# Side-chain preferences of a minibinder against SAM hydroxide adenosyltransferase

The target was a bacterial SAM hydroxide adenosyltransferase.

Target sequence: VVELTYQKAKATKGEVKGNIPILDIQYGNVWSNISDELLNQAGIKLNDTLCVTISEGSQQKYAGKMPYVASFGDVPEGQPMVYLNSLLNVSVALNMDNFAQKHQVASGADWNIDVKKCTK

Starting binder sequence: MSKEELEKKMEELYEEIKRAVEAGNVDDEVYKVFFKLLDLYYDYQDLVEDEEKVRKYDRMVQEAARMINEGLERKYNQ

Here is the predicted structure of the unmutated complex.
Amino acid sequence: VVELTYQKAKATKGEVKGNIPILDIQYGNVWSNISDELLNQAGIKLNDTLCVTISEGSQQKYAGKMPYVASFGDVPEGQPMVYLNSLLNVSVALNMDNFAQKHQVASGADWNIDVKKCTK
Amino acid sequence: MSKEELEKKMEELYEEIKRAVEAGNVDDEVYKVFFKLLDLYYDYQDLVEDEEKVRKYDRMVQEAARMINEGLERKYNQ
């Protein structure tokens, strides 16, 4: 059985997991397949501090904490954030910088993202 | 939506993306079309057990994403 590249994002309590099908390459923002509805199902709310892990296959490429914000202006310049893009999908960016370039994150076949509430 | 209706719609959206990229029109609208395609593919994945057919449309989504990324790189690396 060949592993499929694009599987549904899923939610569990406090956590959502999905893929990174494309980047907003003009700005280097990460656009996931995780909808705002999945965040609601997971009980993740605006202003929560989230623990984000991004992997290429089994290789972790990024791990860090960032707030879930409504506006880029809610974080200092150069700091990371989770936000909802214009399609209401979970996205990751740096304020005034290029997240994907800085952290060597790409999109496509084996790129995955895990977002969960930092409760510890 | 039936298997055949999903297939026709996915193919329609793929062609829409292809035409937009070929015309140099890679913008927010093409992203919207791509995520509609992806959403239909998830429905197809849930409905259809034929592994070869599901694999065909998985690769179609991969190609759509690749075209968009390449189109953006051409636009911003002039």
């Amino acid at each position: 059985v060949v592993e499929l590249t694009y599987q549904k994002a899923k939610a569990t309590k406090g956590e959502v997991k999905g893929n990174i099908p494309i980047l907003d390459i003009q700005y280097g923002n990460v656009w996931s397949n995780i909808s705002d509805e999945l965040l609601n199902q997971a009980g993740i709310k605006l202003n929560d501090t989230l623990c984000v892990t991004i992997s290429e296959g089994s290789q972790q490429k990024y791990a860090g904490k960032m707030p879930y914000v409504a506006s880029f202006g809610d974080v200092p310049e150069g700091q990371p954030m989770v936000y909802l893009n214009s399609l209401l999908n979970v996205s990751v960016a740096l304020n005034m910088d290029n997240f994907a370039q800085k952290h060597q994150v790409a999109s496509g076949a084996d790129w995955n993202i895990d977002v969960k509430k930092c409760t510890k | 939506m039936s298997k055949e209706e999903l297939e026709k719609k996915m193919e329609e959206l793929y062609e829409e993306i292809k035409r937009a990229v070929e015309a140099g029109n890679v913008d927010d609208e093409v992203y919207k079309v791509f995520f509609k395609l992806l959403d239909l593919y998830y429905d197809y994945q849930d409905l259809v057990e034929d592994e070869e057919k599901v694999r065909k449309y998985d690769r179609m989504v991969q190609e759509a994403a690749r075209m968009i990324n390449e189109g953006l790189e051409r636009k911003y690396n002039q």

All structures and binding outcomes described here came from computation, and none was measured.

## The Pro21–Ile22 patch and its neighbours

The first design combined the binder substitutions F34Q, F35L and Q62T, and was predicted to impair binding. Originally, both phenylalanines in helix 2 lay against target Pro21 and Ile22, while Gln62 in helix 3 hydrogen-bonded to target Thr5. The variant could not be placed reliably. Lost aromatic surface may have been responsible, but the starting sequence remained the working design.

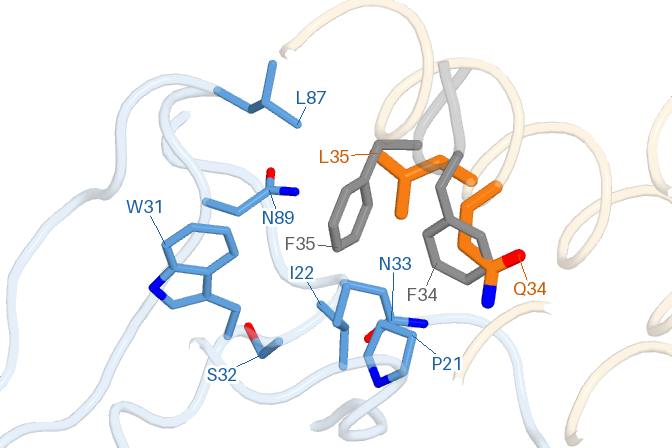
F35L and F34Q near target Pro21, Ile22 and Leu87, with old side chains gray, new ones orange and target residues blue. Each close-up shows one of several predicted models, with close polar atoms joined by dashes; the text goes by what most predictions agree on, which may be fewer bonds.

F35L, D46W and E51L were together disfavored by the calculation. They removed a ring touching target Leu87, a salt bridge to target Lys8 and a glutamate resting on target Val1. Again no dependable complex emerged. F35L was common to both designs, which made it suspect without isolating its effect.

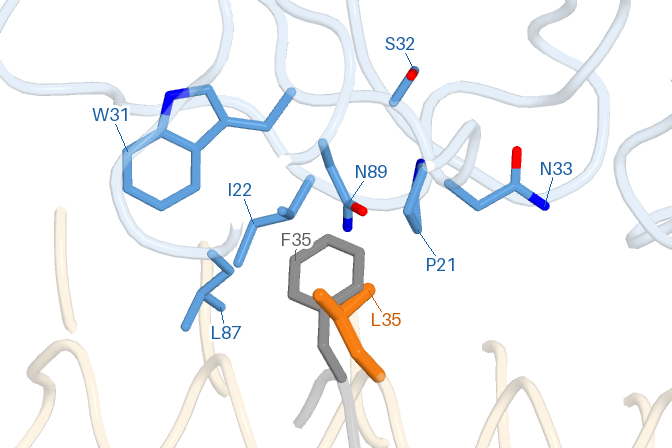
F35L beside target Pro21, Ile22 and Leu87.

Q45Y with N69E was predicted to improve binding greatly, and became the working design. In helix 3, Glu69 preserved the asparagine's hydrogen bond to target Ser107, added another to the Leu23 backbone and lay against Ile22. In helix 2, Tyr45 merely grazed target Thr5, giving up the glutamine's contacts with Leu4 and the Tyr6 backbone. The glutamate's longer reach was the likelier explanation, although the two changed together.

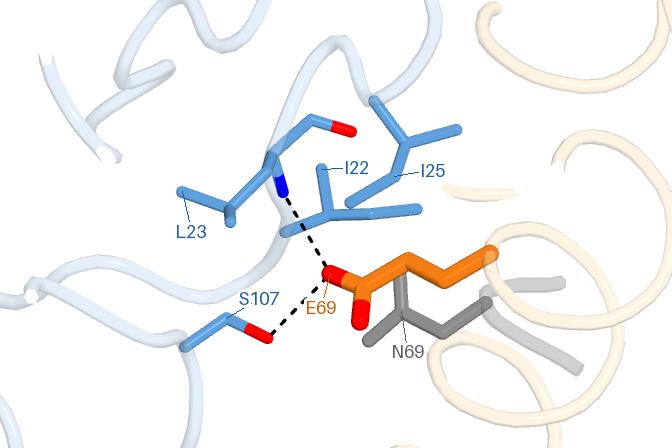
N69E among target Ile22, Leu23 and Ser107.

The calculation disfavored L38F, Q62D and N77K in combination. Phe38 extended the leucine's contacts with target Tyr6 and Pro21 to Asn33, Asp62 gained a hydrogen bond to Tyr6, and position 77 still made no lasting contact. Binder Tyr42 and Val61, however, both lost touch with Tyr6, perhaps because the larger ring crowded that region.

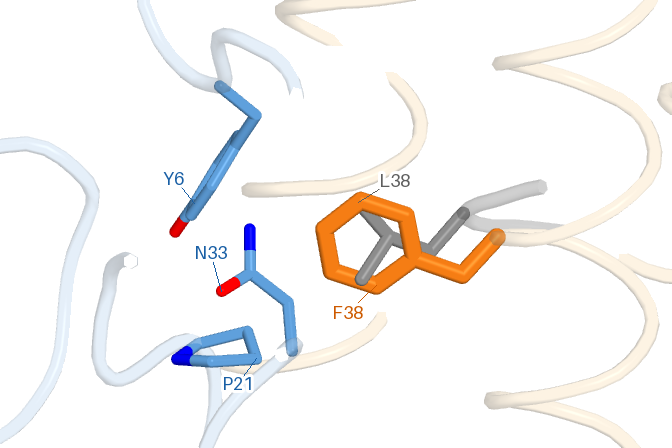
L38F with target Tyr6, Pro21 and Asn33.

## The surface from Ile22 to Trp31

F35Y, E73Q and Y76F were predicted to be helpful as a set, and were carried forward. Tyr35 left target Pro21 but reached Asn89 and hydrogen-bonded to the Ser32 backbone, as its added hydroxyl allowed. In helix 3, Gln73 loosened its contact with target Ile25, while Phe76 rested on Gln26 as the tyrosine had. No single substitution could be credited.

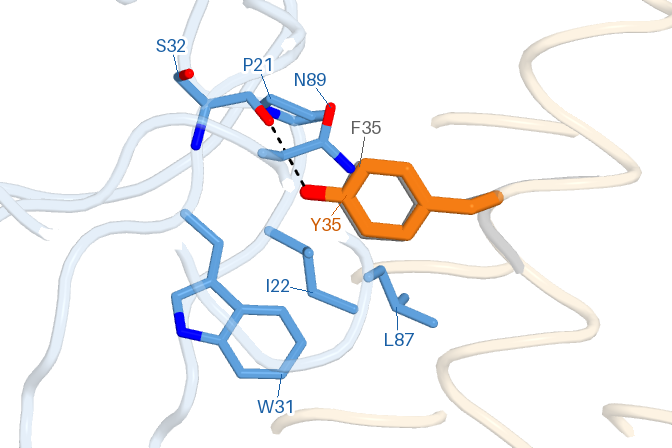
F35Y near target Trp31, Ser32, Leu87 and Asn89.

Y31K with F76L was predicted to be harmful. Binder Tyr31, in helix 2, had touched target Ile22, Asp24 and Trp31 and hydrogen-bonded to the Leu23 backbone. Lysine retained only the Ile22 and Trp31 contacts, whereas Leu76 kept target Gln26 and added Ile25. The likelier cost was therefore the loss of tyrosine's rigid, hydroxyl-tipped ring.

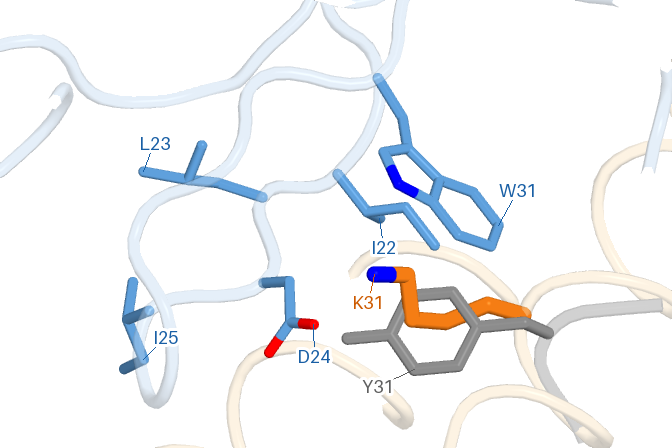
Y31K against target Ile22, Leu23, Asp24 and Trp31.

A design bearing Y45R, E69N and Q73E was strongly disfavored by the calculation. Arg45 gained a hydrogen bond to the target's Tyr6 backbone, and position 73 still only brushed Ile25. The shorter Asn69 held target Ser107 but lost Ile22 and Leu23, and binder Tyr31 also lost its bond to Leu23. This suggested that the glutamate helped to secure that loop.

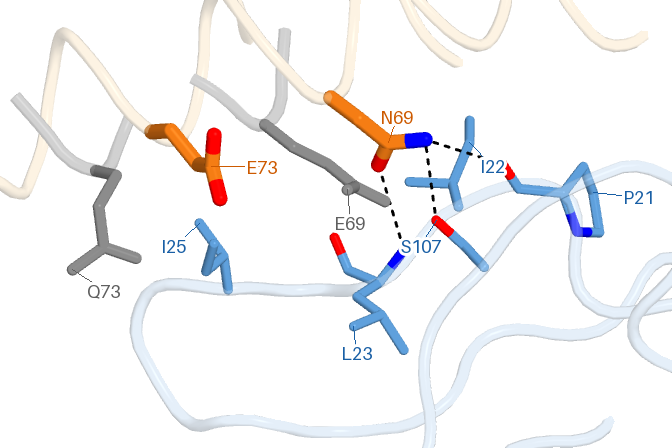
E69N and Q73E near target Ile22, Leu23, Ile25 and Ser107.

L72F alone was predicted to be harmless but no better, and was not retained. The helix 3 leucine had touched target Ile25 and Gln26, whereas phenylalanine touched only Ile25. Binder Tyr31 gained a hydrogen bond to the Ile25 backbone. Either hydrophobic side chain appeared adequate here.

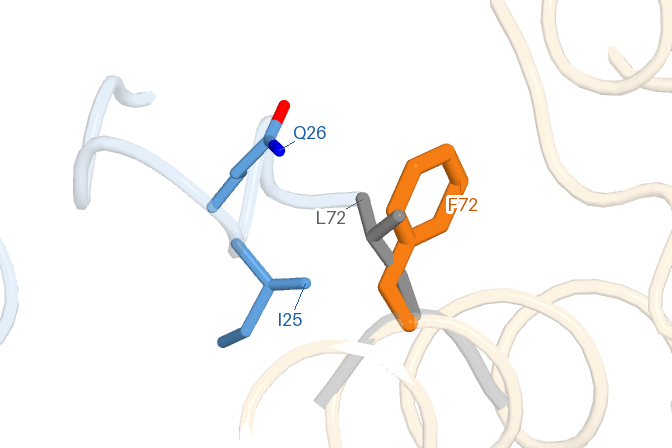
L72F beside target Ile25 and Gln26.

## Tyr6 and the adjoining loops

Q62D, tested by itself, was predicted to improve binding and entered the working design. Glutamine had rested on target Tyr6 and Ala109. Aspartate gave up Ala109 but hydrogen-bonded to Tyr6, as a carboxylate readily can, while binder Arg66 gained a bond to the target's Pro21 backbone. The earlier setback involving Q62D thus more probably arose from L38F or N77K.

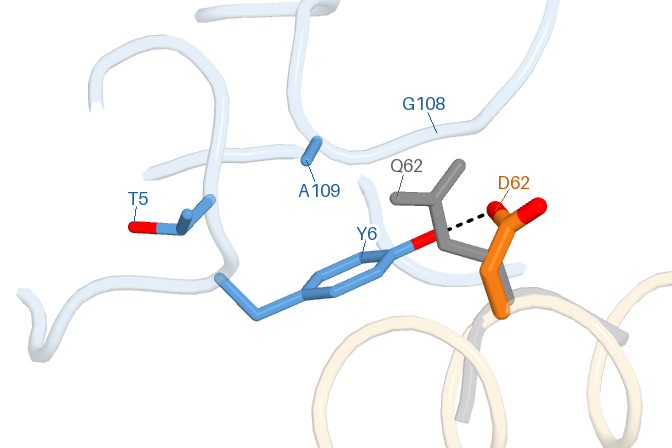
Q62D with target Tyr6 and Ala109.

Y31I, R55F and E69V were together predicted to impair binding severely. Ile31 touched only target Trp31, and Val69 only Ile22. Neither side chain can form hydrogen bonds, so the links to target Leu23 and Ser107 disappeared. Phe55 in helix 3 found a new contact with target Val2, apparently too little to compensate.

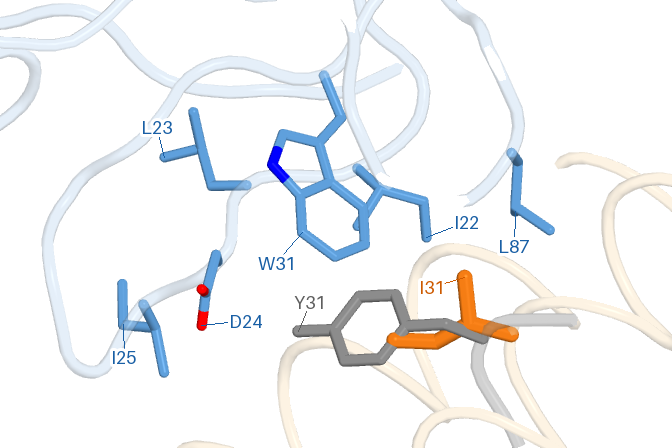
Y31I near target Ile22, Leu23, Asp24 and Trp31.

The calculation strongly disfavored F34Q with Y42W. Binder Phe34 had covered target Pro21 and Ile22, while Tyr42 had lain along target Gln7 and Lys8 and hydrogen-bonded to Asn33. No convincing binding mode remained. A polar group on the hydrophobic patch, excess bulk at position 42, or both could have been responsible.

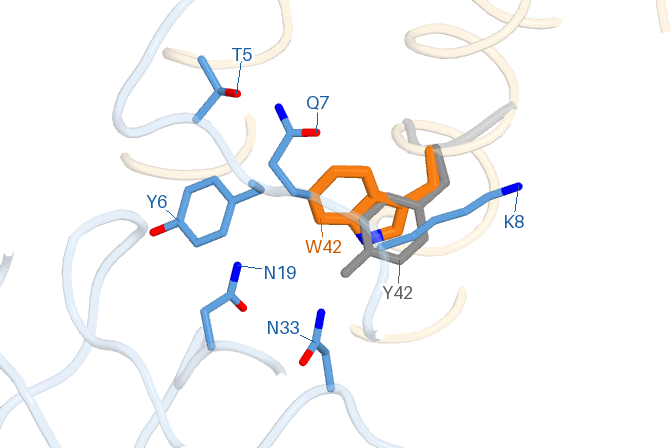
Y42W laid onto the earlier design's pose, near target Gln7, Lys8 and Asn33.

Y41N with E69P was predicted to be very harmful. The pair removed a helix 2 ring from target Tyr6 and the glutamate that bridged target Leu23 and Ser107. The resulting complex was too uncertain for its contacts to be interpreted.

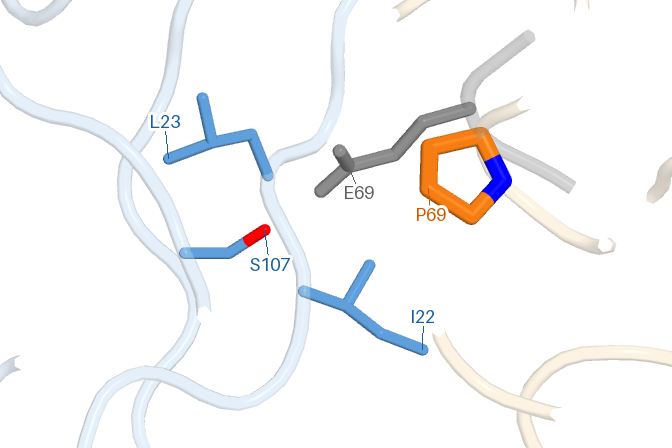
E69P beside target Ile22, Leu23 and Ser107.

## The helix faces around Ile22

The reversion Y35F was predicted to be neutral, and the working design kept its tyrosine. Phenylalanine lost target Trp31, Asn89 and the Ser32 hydrogen bond, but retained Ile22 and Leu87 and regained Pro21. The ring therefore seemed to matter more than the hydroxyl.

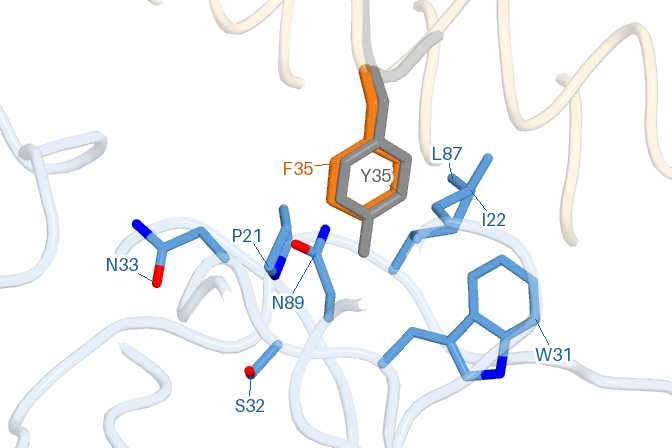
Y35F among target Pro21, Ile22, Ser32 and Leu87.

E69P alone was predicted to impair binding sharply. Proline kept none of the glutamate's contacts with target Ile22, Leu23 and Ser107, and binder Tyr35, Leu38 and Tyr41 also lost contacts. This isolated the importance of position 69, although proline may have distorted helix 3 as well as removing the carboxylate.

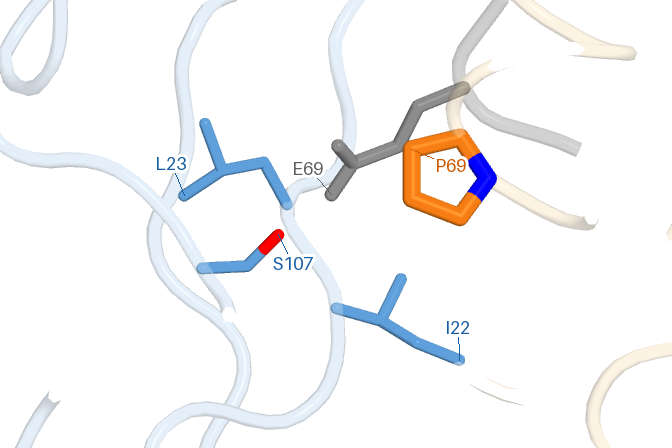
E69P with target Ile22, Leu23 and Ser107.

F34I, L38A and V61I were heavily disfavored by the calculation. Ile34 kept target Ile22 but lost Pro21, Ala38 still touched Pro21, and Ile61 in helix 3 exchanged target Tyr6 for Ala109. The binder shifted, pulling its Tyr35 away from target Ile22 and Trp31. The smaller side chains at 34 and 38 may have left the hydrophobic centre underfilled.

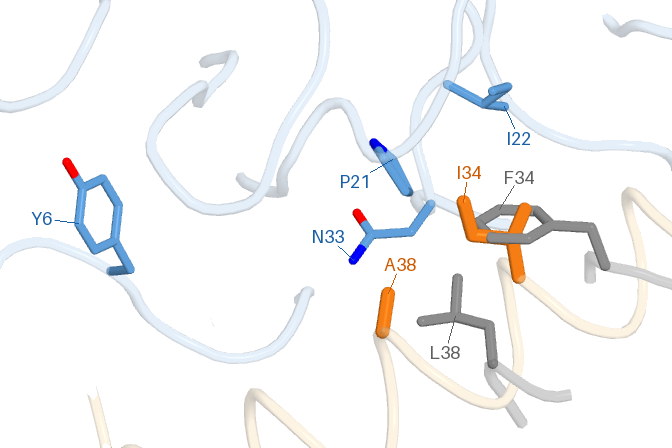
F34I and L38A near target Tyr6, Pro21 and Ile22.

## The target's N-terminal segment

Y35F, Y42T and Q73E were jointly favored by the calculation, and were adopted. Phe35 lost the bond to target Ser32 but regained Pro21, and Glu73 settled against Ile25. The smaller Thr42 gave up its bond to target Asn33 but added Tyr6 to its Gln7 and Lys8 contacts. Nearby, binder Tyr41 hydrogen-bonded to target Thr5, and binder Asp43 replaced Asp46 in the Lys8 salt bridge. Since Y35F alone had been neutral, repacking around Thr42 was a plausible but unproven cause.

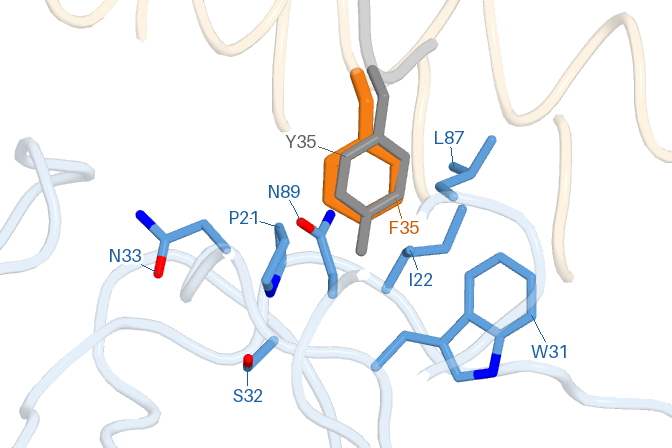
Y35F beside target Pro21, Ile22, Trp31 and Leu87.

E51M was predicted to be harmful. In helix 3, Glu51 had touched target Val1 and Val2 and hydrogen-bonded to the Val1 backbone. Methionine made no persistent contact, and binder Tyr41 lost its bond to target Thr5. A polar anchor appeared to suit this chain end better than a hydrophobic side chain.

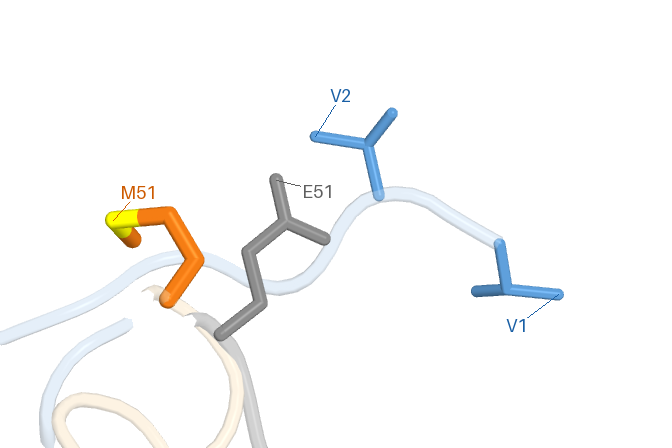
E51M near target Val1 and Val2.

## The complete interface

The best design was the one established by Y35F, Y42T and Q73E. With positions 35 and 73 restored, it differed from the start by Y42T, Q45Y, Q62D, N69E and Y76F. It was predicted to bind far better, through a confidently modelled interface.

Final binder sequence: MSKEELEKKMEELYEEIKRAVEAGNVDDEVYKVFFKLLDLYTDYYDLVEDEEKVRKYDRMVDEAARMIEEGLERKFNQ

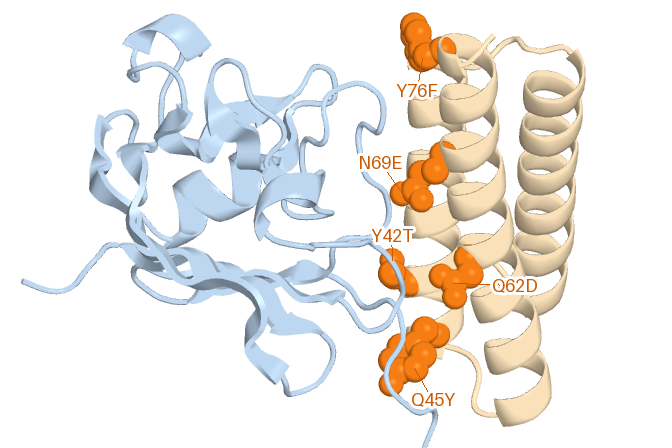
The final complex, with the target pale blue, the binder pale orange and side chains that differ from the start as orange spheres.

At the centre, the predictions favored large hydrophobic residues over target Pro21 and Ile22: binder Phe34, Leu38, and either phenylalanine or tyrosine at 35. Beside them, binder Tyr31 and Glu69 hydrogen-bonded to the target's Leu23 backbone, with Glu69 also reaching Ser107. Around target Tyr6, the favored arrangement included binder Asp62, Tyr41, Val61 and a compact Thr42. At the edges, acidic binder residues met target Val1 and Lys8, while leucine or phenylalanine at 72 covered target Ile25.

The predictions argued most clearly against proline at 69 and methionine at 51. From combined substitutions, and so less certainly, they also disfavored asparagine or valine at 69, removal of the rings at 31, 34, 35 or 41, resizing Leu38, and tryptophan at 42.